Engineer: The target is cell division protein ZapA from Oscillospiraceae: MANKLQVKICGQEYTLVSDDSREYMLEMADYVDRKMVAVKNQNNRLSTSMAAILVALNVADDMKHAEAKAKEALNSQAAEIALLKKKLDESAKKLAELQTNLSGTAGAPRQQPRQGSKK

The starting design is a 79-residue minibinder: MDDDDDERERLKRILALLAGILQSEYNDFKRRSGDDDDDDDREREFQAAFVVILALMASVTGPDDVRDAFSRFITIESS

A model of the two together, with the target as the first chain:
């Protein structure tokens, strides 16, 4: 049930065997080939094993940077949600004040709790 | 986190392909060297490369899944 695909990476042919689609396997092989060629172009004395290590480290580093950006975007969205929740809470307090004023009729303004605040 | 799972799967497949390339290169090295050379340094270089890639795979998947990740993704045949 596995797909076989012959690819060329750094000038050498490999037969890949995987359950993935042929298109996805070609994408992965092309990506790895481009990365390995790039590191070998920067230092043409690298063995294939050393090039593979450098590619693996570079790809892991790229993933960490992408994760950091995604985390910052999530934190920004969380901050907006927190602001909206605060506005909703303030609206709920104003409604409760109106209800208390209607019930009480006694008119004295209530002090707001200092801790019912911005969080 | 859901989209991050797709990127982790992509990284796992990239690491498996790199490990396969290393395995192919190691098999060729053993075939050519005939076993009794000053090749201990090359042998250790291959071992170090495998350790690095296994460590990166474990960091992505967790140690329990490393064997499954390599066994499912890629087998390489070199001609």
């Amino acid at each position: 049930m596995a797909n076989k695909l012959q690819v060329k990476i750094c000038g050498q042919e490999y037969t890949l065997v995987s359950d993935d689609s042929r298109e996805y396997m070609l994408e992965m092989a092309d990506y790895v080939d481009r990365k390995m060629v790039a590191v070998k172009n920067q230092n043409n004395r690298l063995s294939t094993s050393m090039a593979a290590i450098l590619v693996a480290l570079n790809v892991a580093d790229d993933m960490k940077h992408a994760e950091a950006k995604a985390k910052e975007a999530l934190n920004s969205q969380a901050a907006e949600i927190a602001l909206l929740k605060k506005k909703l809470d303030e609206s709920a307090k104003k409604l409760a004040e109106l209800q208390t004023n209607l019930s009480g009729t006694a008119g004295a303004p209530r002090q707001q709790p200092r801790q019912g605040s911005k969080k | 986190m859901d989209d991050d799972d797709d990127e982790r799967e992509r990284l796992k497949r990239i690491l498996a392909l790199l490990a396969g390339i290393l395995q192919s290169e190691y098999n060729d090295f053993k075939r050519r060297s005939g076993d009794d050379d000053d090749d201990d340094d090359r042998e250790r270089e291959f071992q170090a490369a495998f350790v690095v890639i296994l460590a990166l795979m474990a960091s992505v998947t967790g140690p329990d899944d490393v064997r499954d990740a390599f066994s499912r993704f890629i087998t390489i045949e070199s001609s």

How does it sit?

Analyst: Every structure and outcome here is computed, not measured. The binder's first helix lays Leu11, Ile14, Leu17, Leu18 and Ile21 along a largely hydrophobic surface, while Arg10 and Arg13 form salt bridges with target Glu27 and Asp20. Its second helix contributes Glu45 and Leu56, and its tail pairs backbone to backbone with a target strand at Thr15 and Val17. This is our reference until a better design replaces it.

Engineer: I'm tempted to drop leucine 17 to histidine with isoleucine 74 to leucine. Would I miss a better binder?

Analyst: No, predicted binding declines. Binder Leu17 rests against target Ile9, Leu16 and Val32, while Ile74 only grazes the strand. The mutant has no reliable pose. Polar histidine may suit that greasy patch poorly, but the two mutations aren't separated.

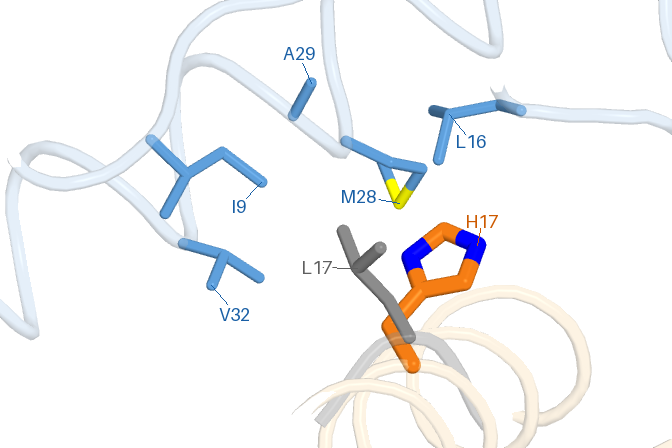
Leucine 17 to histidine, overlaid on the earlier pose, with the old side chain gray, the new orange, and target Ile9, Leu16, Met28, Ala29 and Val32 blue. In every panel, a dashed line is a polar contact in that particular model; some don't hold up in repeat predictions, and the text doesn't count them.

Engineer: I need a binder at least as good as the reference. Does phenylalanine 73 to alanine clear that bar?

Analyst: Yes, it is predicted to surpass it, and becomes the reference. This tail position keeps its backbone hydrogen bond to target Ser18, which needs no ring. Binder Leu18, Leu56 and Ile74 gain contacts with target Met36, Ala60 and Ser18, respectively, suggesting that the binder settles more closely.

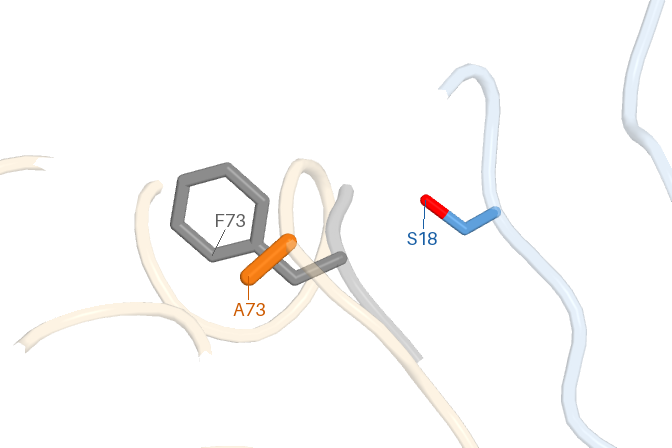
Phenylalanine 73 to alanine, beside target Ser18.

Engineer: Is isoleucine 14 to leucine likely to gain or lose affinity?

Analyst: It is expected to lose affinity. Binder Ile14 lies against target Tyr31, and the mutant can't be placed with confidence. Both side chains are hydrophobic and equal in size, so their branching may matter.

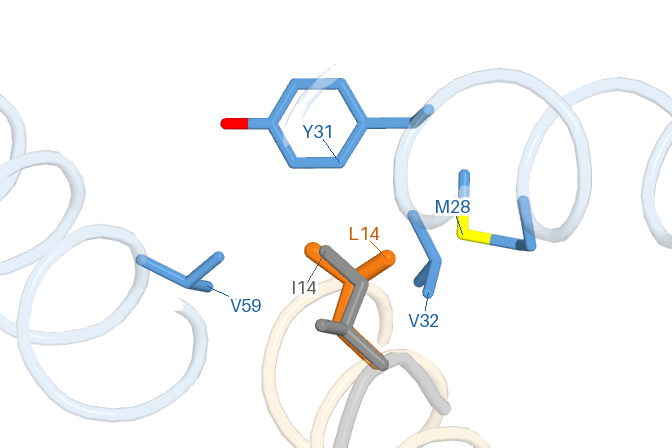
Isoleucine 14 to leucine, with target Met28, Tyr31, Val32 and Val59.

Engineer: Does leucine 11 to isoleucine with leucine 18 to phenylalanine give better affinity than the reference has?

Analyst: No, far poorer predicted affinity, and no dependable pose. Binder Leu11 meets target Val59 and Met63, while Leu18 nestles among target Met36, Ala52, Val55 and Ala56. A ring could crowd that pocket, though either mutation may be responsible.

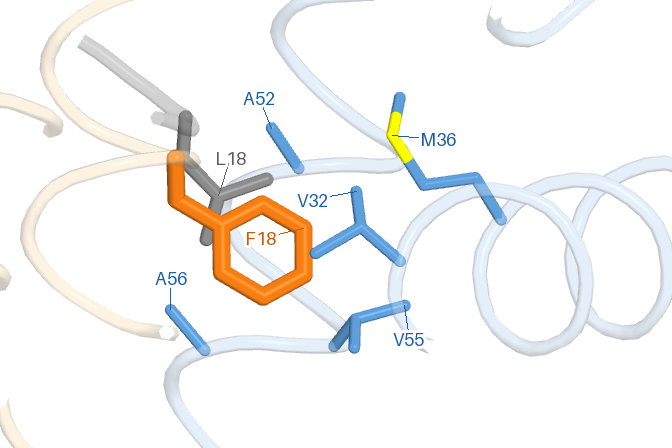
Leucine 18 to phenylalanine, among target Val32, Met36, Ala52, Val55 and Ala56.

Engineer: Following isoleucine 14 to leucine plus threonine 75 to arginine, how does the binder compare?

Analyst: It is modelled to bind worse than the reference. Binder Leu14 touches target Met28 as well as Tyr31, and Arg75 keeps the backbone bond to target Val17 while leaning against it. However, binder Leu18 loses target Met36, so the first helix may have shifted.

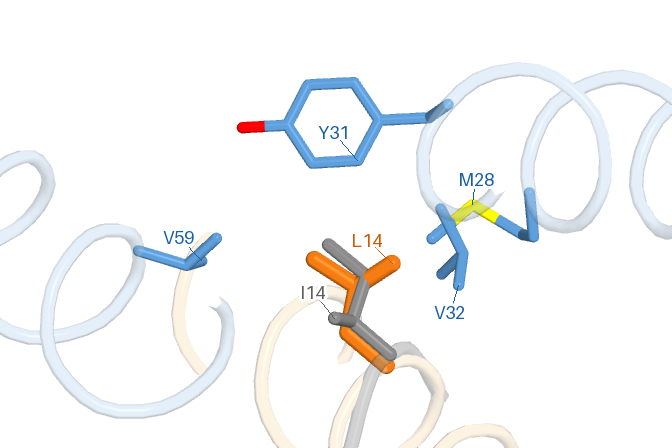
Isoleucine 14 to leucine, near target Met28, Tyr31, Val32 and Val59.

Engineer: Would I miss a better binder by dropping the design with leucine 18 to phenylalanine, leucine 22 to alanine and glutamate 45 to glutamine?

Analyst: No, predicted binding falls steeply, leaving the pose uncertain. Besides altering binder Leu18, this trims Leu22, which contacts target Ser49 and Ala52, and neutralizes Glu45, which hydrogen-bonds to target Ser47 and Ser49. Both designs with Phe18 fare badly, but neither isolates it.

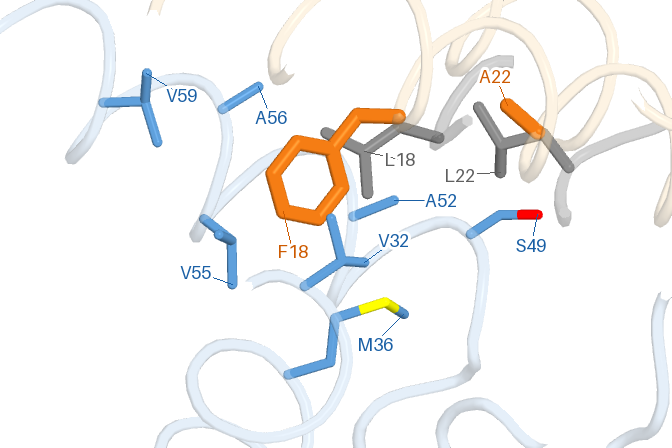
Leucine 18 to phenylalanine and leucine 22 to alanine, with target residues including Met36, Ser49 and Ala52.

Engineer: Is leucine 56 to tryptophan at least as good as the reference?

Analyst: No, it is predicted to fall far short. Binder Leu56 fits against target Ala56, Leu57 and Ala60. No convincing pose emerges with tryptophan. Small alanines let helices approach closely, probably leaving too little room for its double ring.

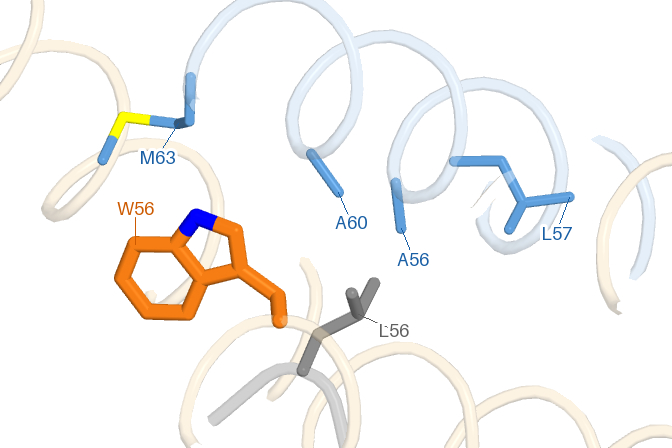
Leucine 56 to tryptophan, facing target Ala56, Leu57, Ala60 and Met63.

Engineer: Assess whether serine 24 to arginine is likely to gain or lose affinity.

Analyst: A gain is predicted, and it carries forward. Like serine, binder Arg24 contacts target Tyr14, but it also hydrogen-bonds to the backbone of target Glu13. That extra reach plausibly helps, even though binder Asp4 now sits near the like-charged target Glu67.

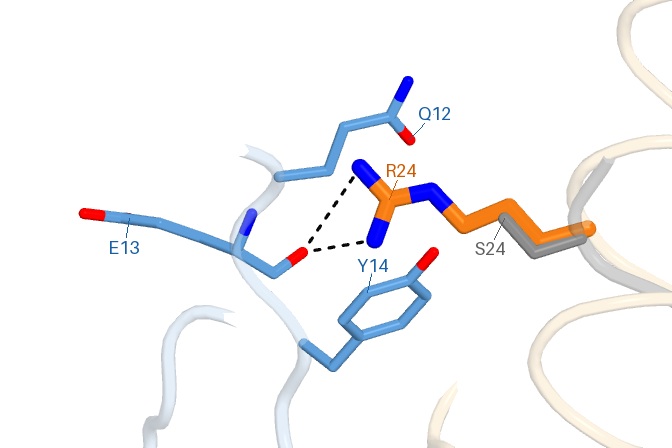
Serine 24 to arginine, beside target Gln12, Glu13 and Tyr14.

Engineer: Does glutamate 45 to isoleucine with isoleucine 74 to lysine improve affinity?

Analyst: No, computed affinity is much poorer, with no trustworthy pose. Isoleucine can't reproduce binder Glu45's hydrogen bonds to the target serines, and lysine brings charge where binder Ile74 meets target Leu16, Ser18 and Met28. Either could be costly.

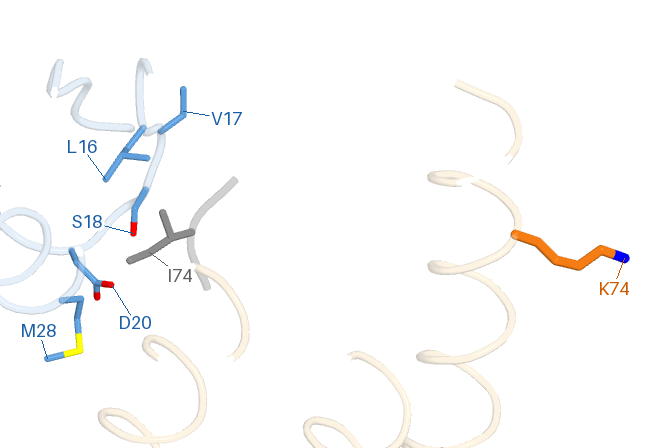
Isoleucine 74 to lysine, overlaid on the earlier pose, with target Leu16, Val17, Ser18, Asp20 and Met28.

Engineer: Following threonine 75 to arginine alone, how does the binder compare?

Analyst: It is predicted to bind better and becomes the reference. The backbone pairing with target Val17 persists, while threonine's additional hydrogen bond disappears, so the contacts don't explain the gain. The result does point to Leu14 as the liability when the two were combined.

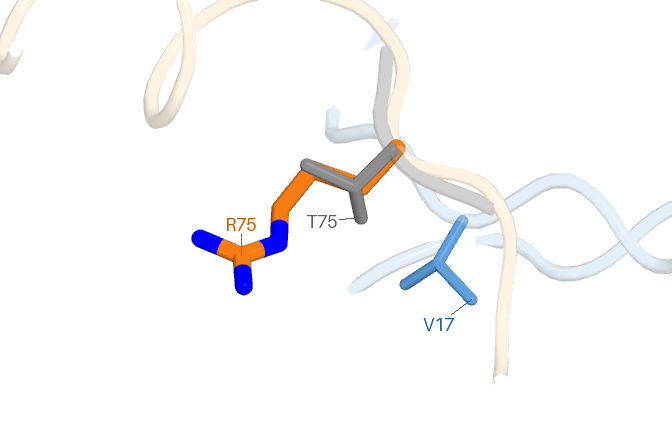
Threonine 75 to arginine, beside target Val17.

Engineer: I'm tempted to skip isoleucine 14 to leucine on this reference. Would I miss a better binder?

Analyst: No, modelled binding declines sharply. Binder Ile14 here touches target Tyr31, Val32 and Val59. Leucine trades Val32 for Met28, which suggests that its shape fits less well.

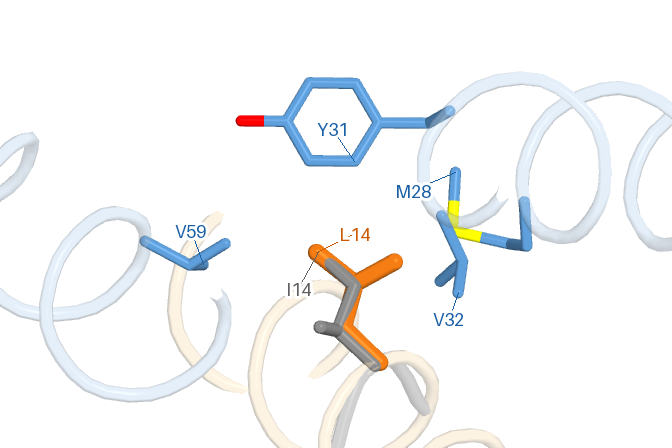
Isoleucine 14 to leucine, the old binder overlaid on the new pose, with target Met28, Tyr31, Val32 and Val59.

Engineer: Does glutamate 9 to alanine meet the reference's standard?

Analyst: Yes, it is predicted to match it, so the reference stays. Either side chain merely brushes target Tyr24, leaving little to gain or lose.

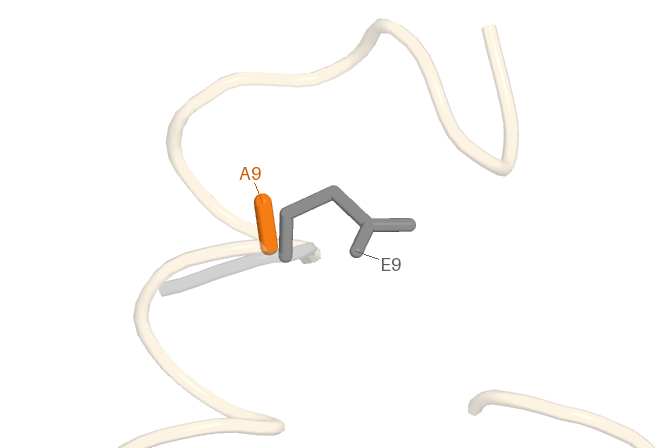
Glutamate 9 to alanine, with no target residue close enough to draw.

Engineer: Is alanine 48 to leucine with alanine 73 to leucine likely to gain or lose affinity?

Analyst: It is expected to gain, and both are kept. On the second helix, Leu48 rests against target Ile53, which alanine hardly reaches. Binder Leu73 retains the backbone bond to target Ser18, and binder Glu7 picks up target Ala66. The added hydrophobic contact is a plausible cause, but neither mutation is isolated.

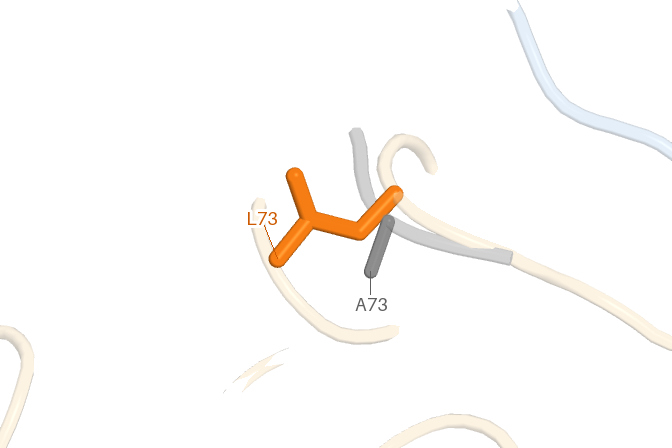
Alanine 73 to leucine, with no target residue near enough to show.

Engineer: With those in place, does isoleucine 14 to leucine give better affinity?

Analyst: No, poorer predicted affinity. Leucine keeps target Met28, Tyr31 and Val59 but loses Val32, and binder Glu7 loses target Ala66. Leucine also fares worse in references where Ile14 lacks the Val32 contact, so overall shape is the safer inference.

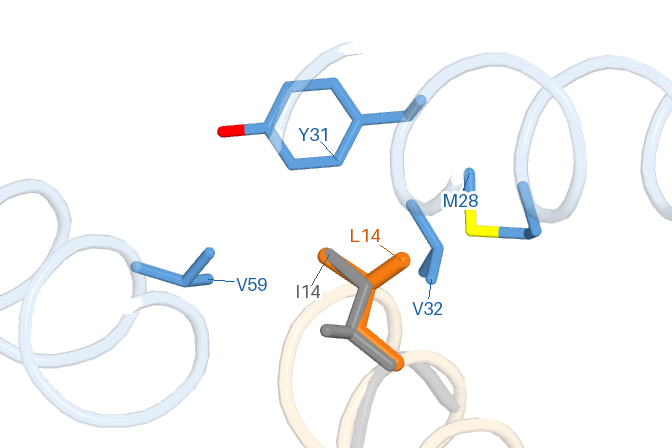
Isoleucine 14 to leucine among target Met28, Tyr31, Val32 and Val59, with the old binder laid onto the new pose.

Engineer: After aspartate 40 to arginine, how does binding compare?

Analyst: It is predicted to be comparable, and Asp40 stays. Neither residue at this second-helix position makes lasting contact with the target, which probably explains why reversing the charge matters little.

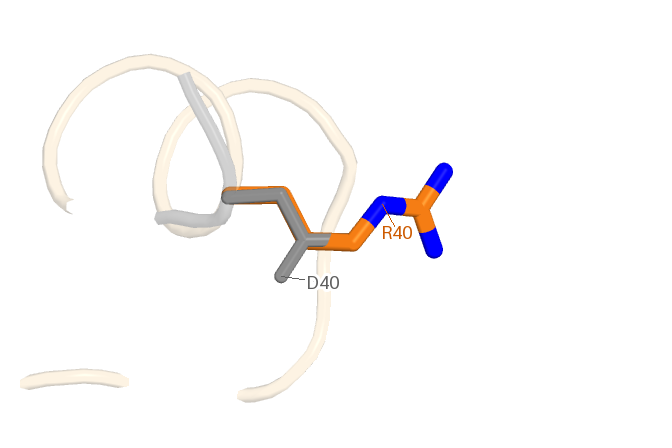
Aspartate 40 to arginine, with no target residue within drawing range.

Engineer: Suppose I drop the design combining aspartate 4 to serine, glutamate 7 to arginine and leucine 22 to valine. Would I miss a better binder?

Analyst: Yes, it is predicted to bind better, and all three carry forward. Binder Arg7 adds target Met63 to the Ala66 contact. Ser4, like aspartate, only skims target Glu67, and Val22 largely withdraws from target Ser49 and Ala52. Removing negative charges near target Glu67 may ease repulsion, though no single mutation can take the credit.

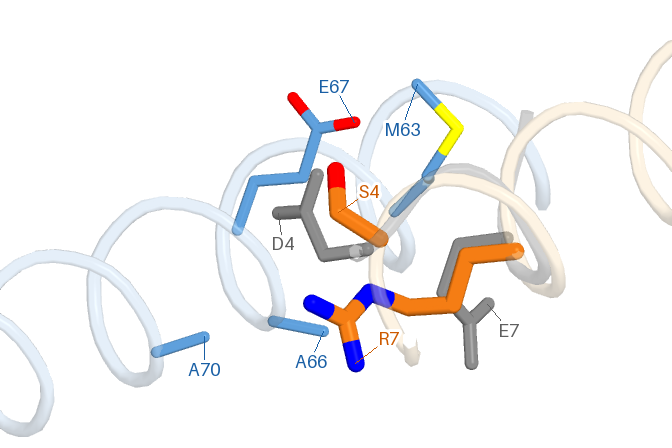
Glutamate 7 to arginine and aspartate 4 to serine, with target Met63, Ala66, Glu67 and Ala70.

Engineer: Does aspartate 28 to lysine clear the bar this reference sets?

Analyst: Yes, it matches it in the predictions, but isn't adopted. Binder Lys28 hydrogen-bonds to target Gln12, where aspartate has no stable contact. Competition from water may make that bond worth little.

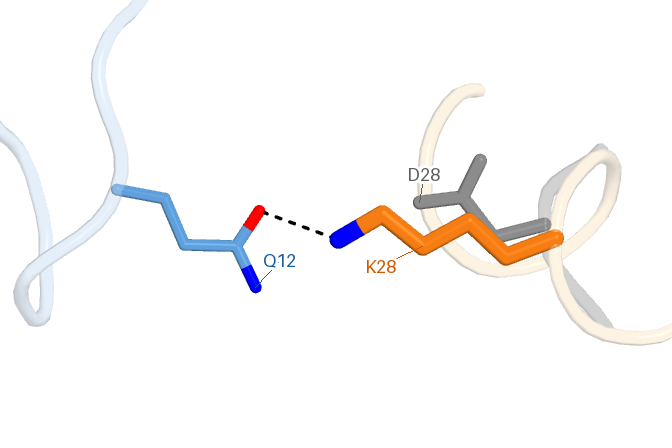
Aspartate 28 to lysine, beside target Gln12.

Engineer: Does isoleucine 76 to valine give better affinity than the reference has?

Analyst: No, computed affinity is about equal, so Ile76 stays. Both side chains contact target Tyr14, suggesting that the extra carbon is dispensable. Binder Leu17 meanwhile exchanges target Met28 for Ile9 and Ala29.

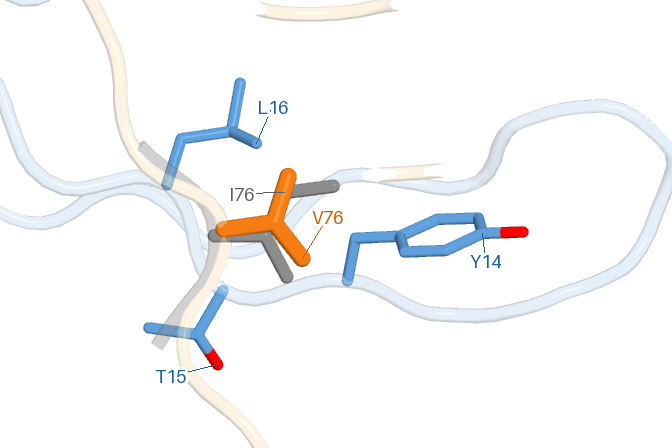
Isoleucine 76 to valine, with target Tyr14, Thr15 and Leu16.

Engineer: Which design is best overall?

Analyst: The one carrying Ser4, Arg7, Val22, Arg24, Leu48, Leu73 and Arg75, predicted to bind far better than the start: MDDSDDRRERLKRILALLAGIVQREYNDFKRRSGDDDDDDDREREFQLAFVVILALMASVTGPDDVRDAFSRLIRIESS

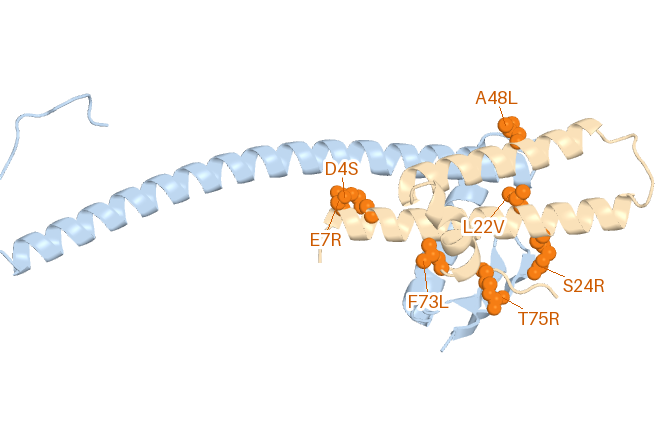
The final complex, target pale blue and binder pale orange, with side chains that differ from the start as orange spheres.

Engineer: What does this target want from a binder?

Analyst: The predictions favor an aliphatic face on the binder's first helix: Leu11, Ile14, Leu17, Leu18 and Ile21, with isoleucine consistently preferred to leucine at 14. Arginines flank it, with Arg10 and Arg13 pairing with target acids and Arg24 reaching the target backbone. A less acidic N-terminus may help too. On the second helix, the favored designs have hydrogen-bonding Glu45 and leucines at 48 and 56. The tail holds the target strand through its backbone at 73, 75 and 77, with hydrophobic side chains at 74 and 76 and arginine preferred to threonine at 75.

The clearest things to avoid in the binder are leucine at 14 and tryptophan at 56, and phenylalanine at 73 is better replaced. Phenylalanine at 18, polar residues at 17 or 74, and replacing Glu45 also look risky, though that evidence comes only from combined mutations.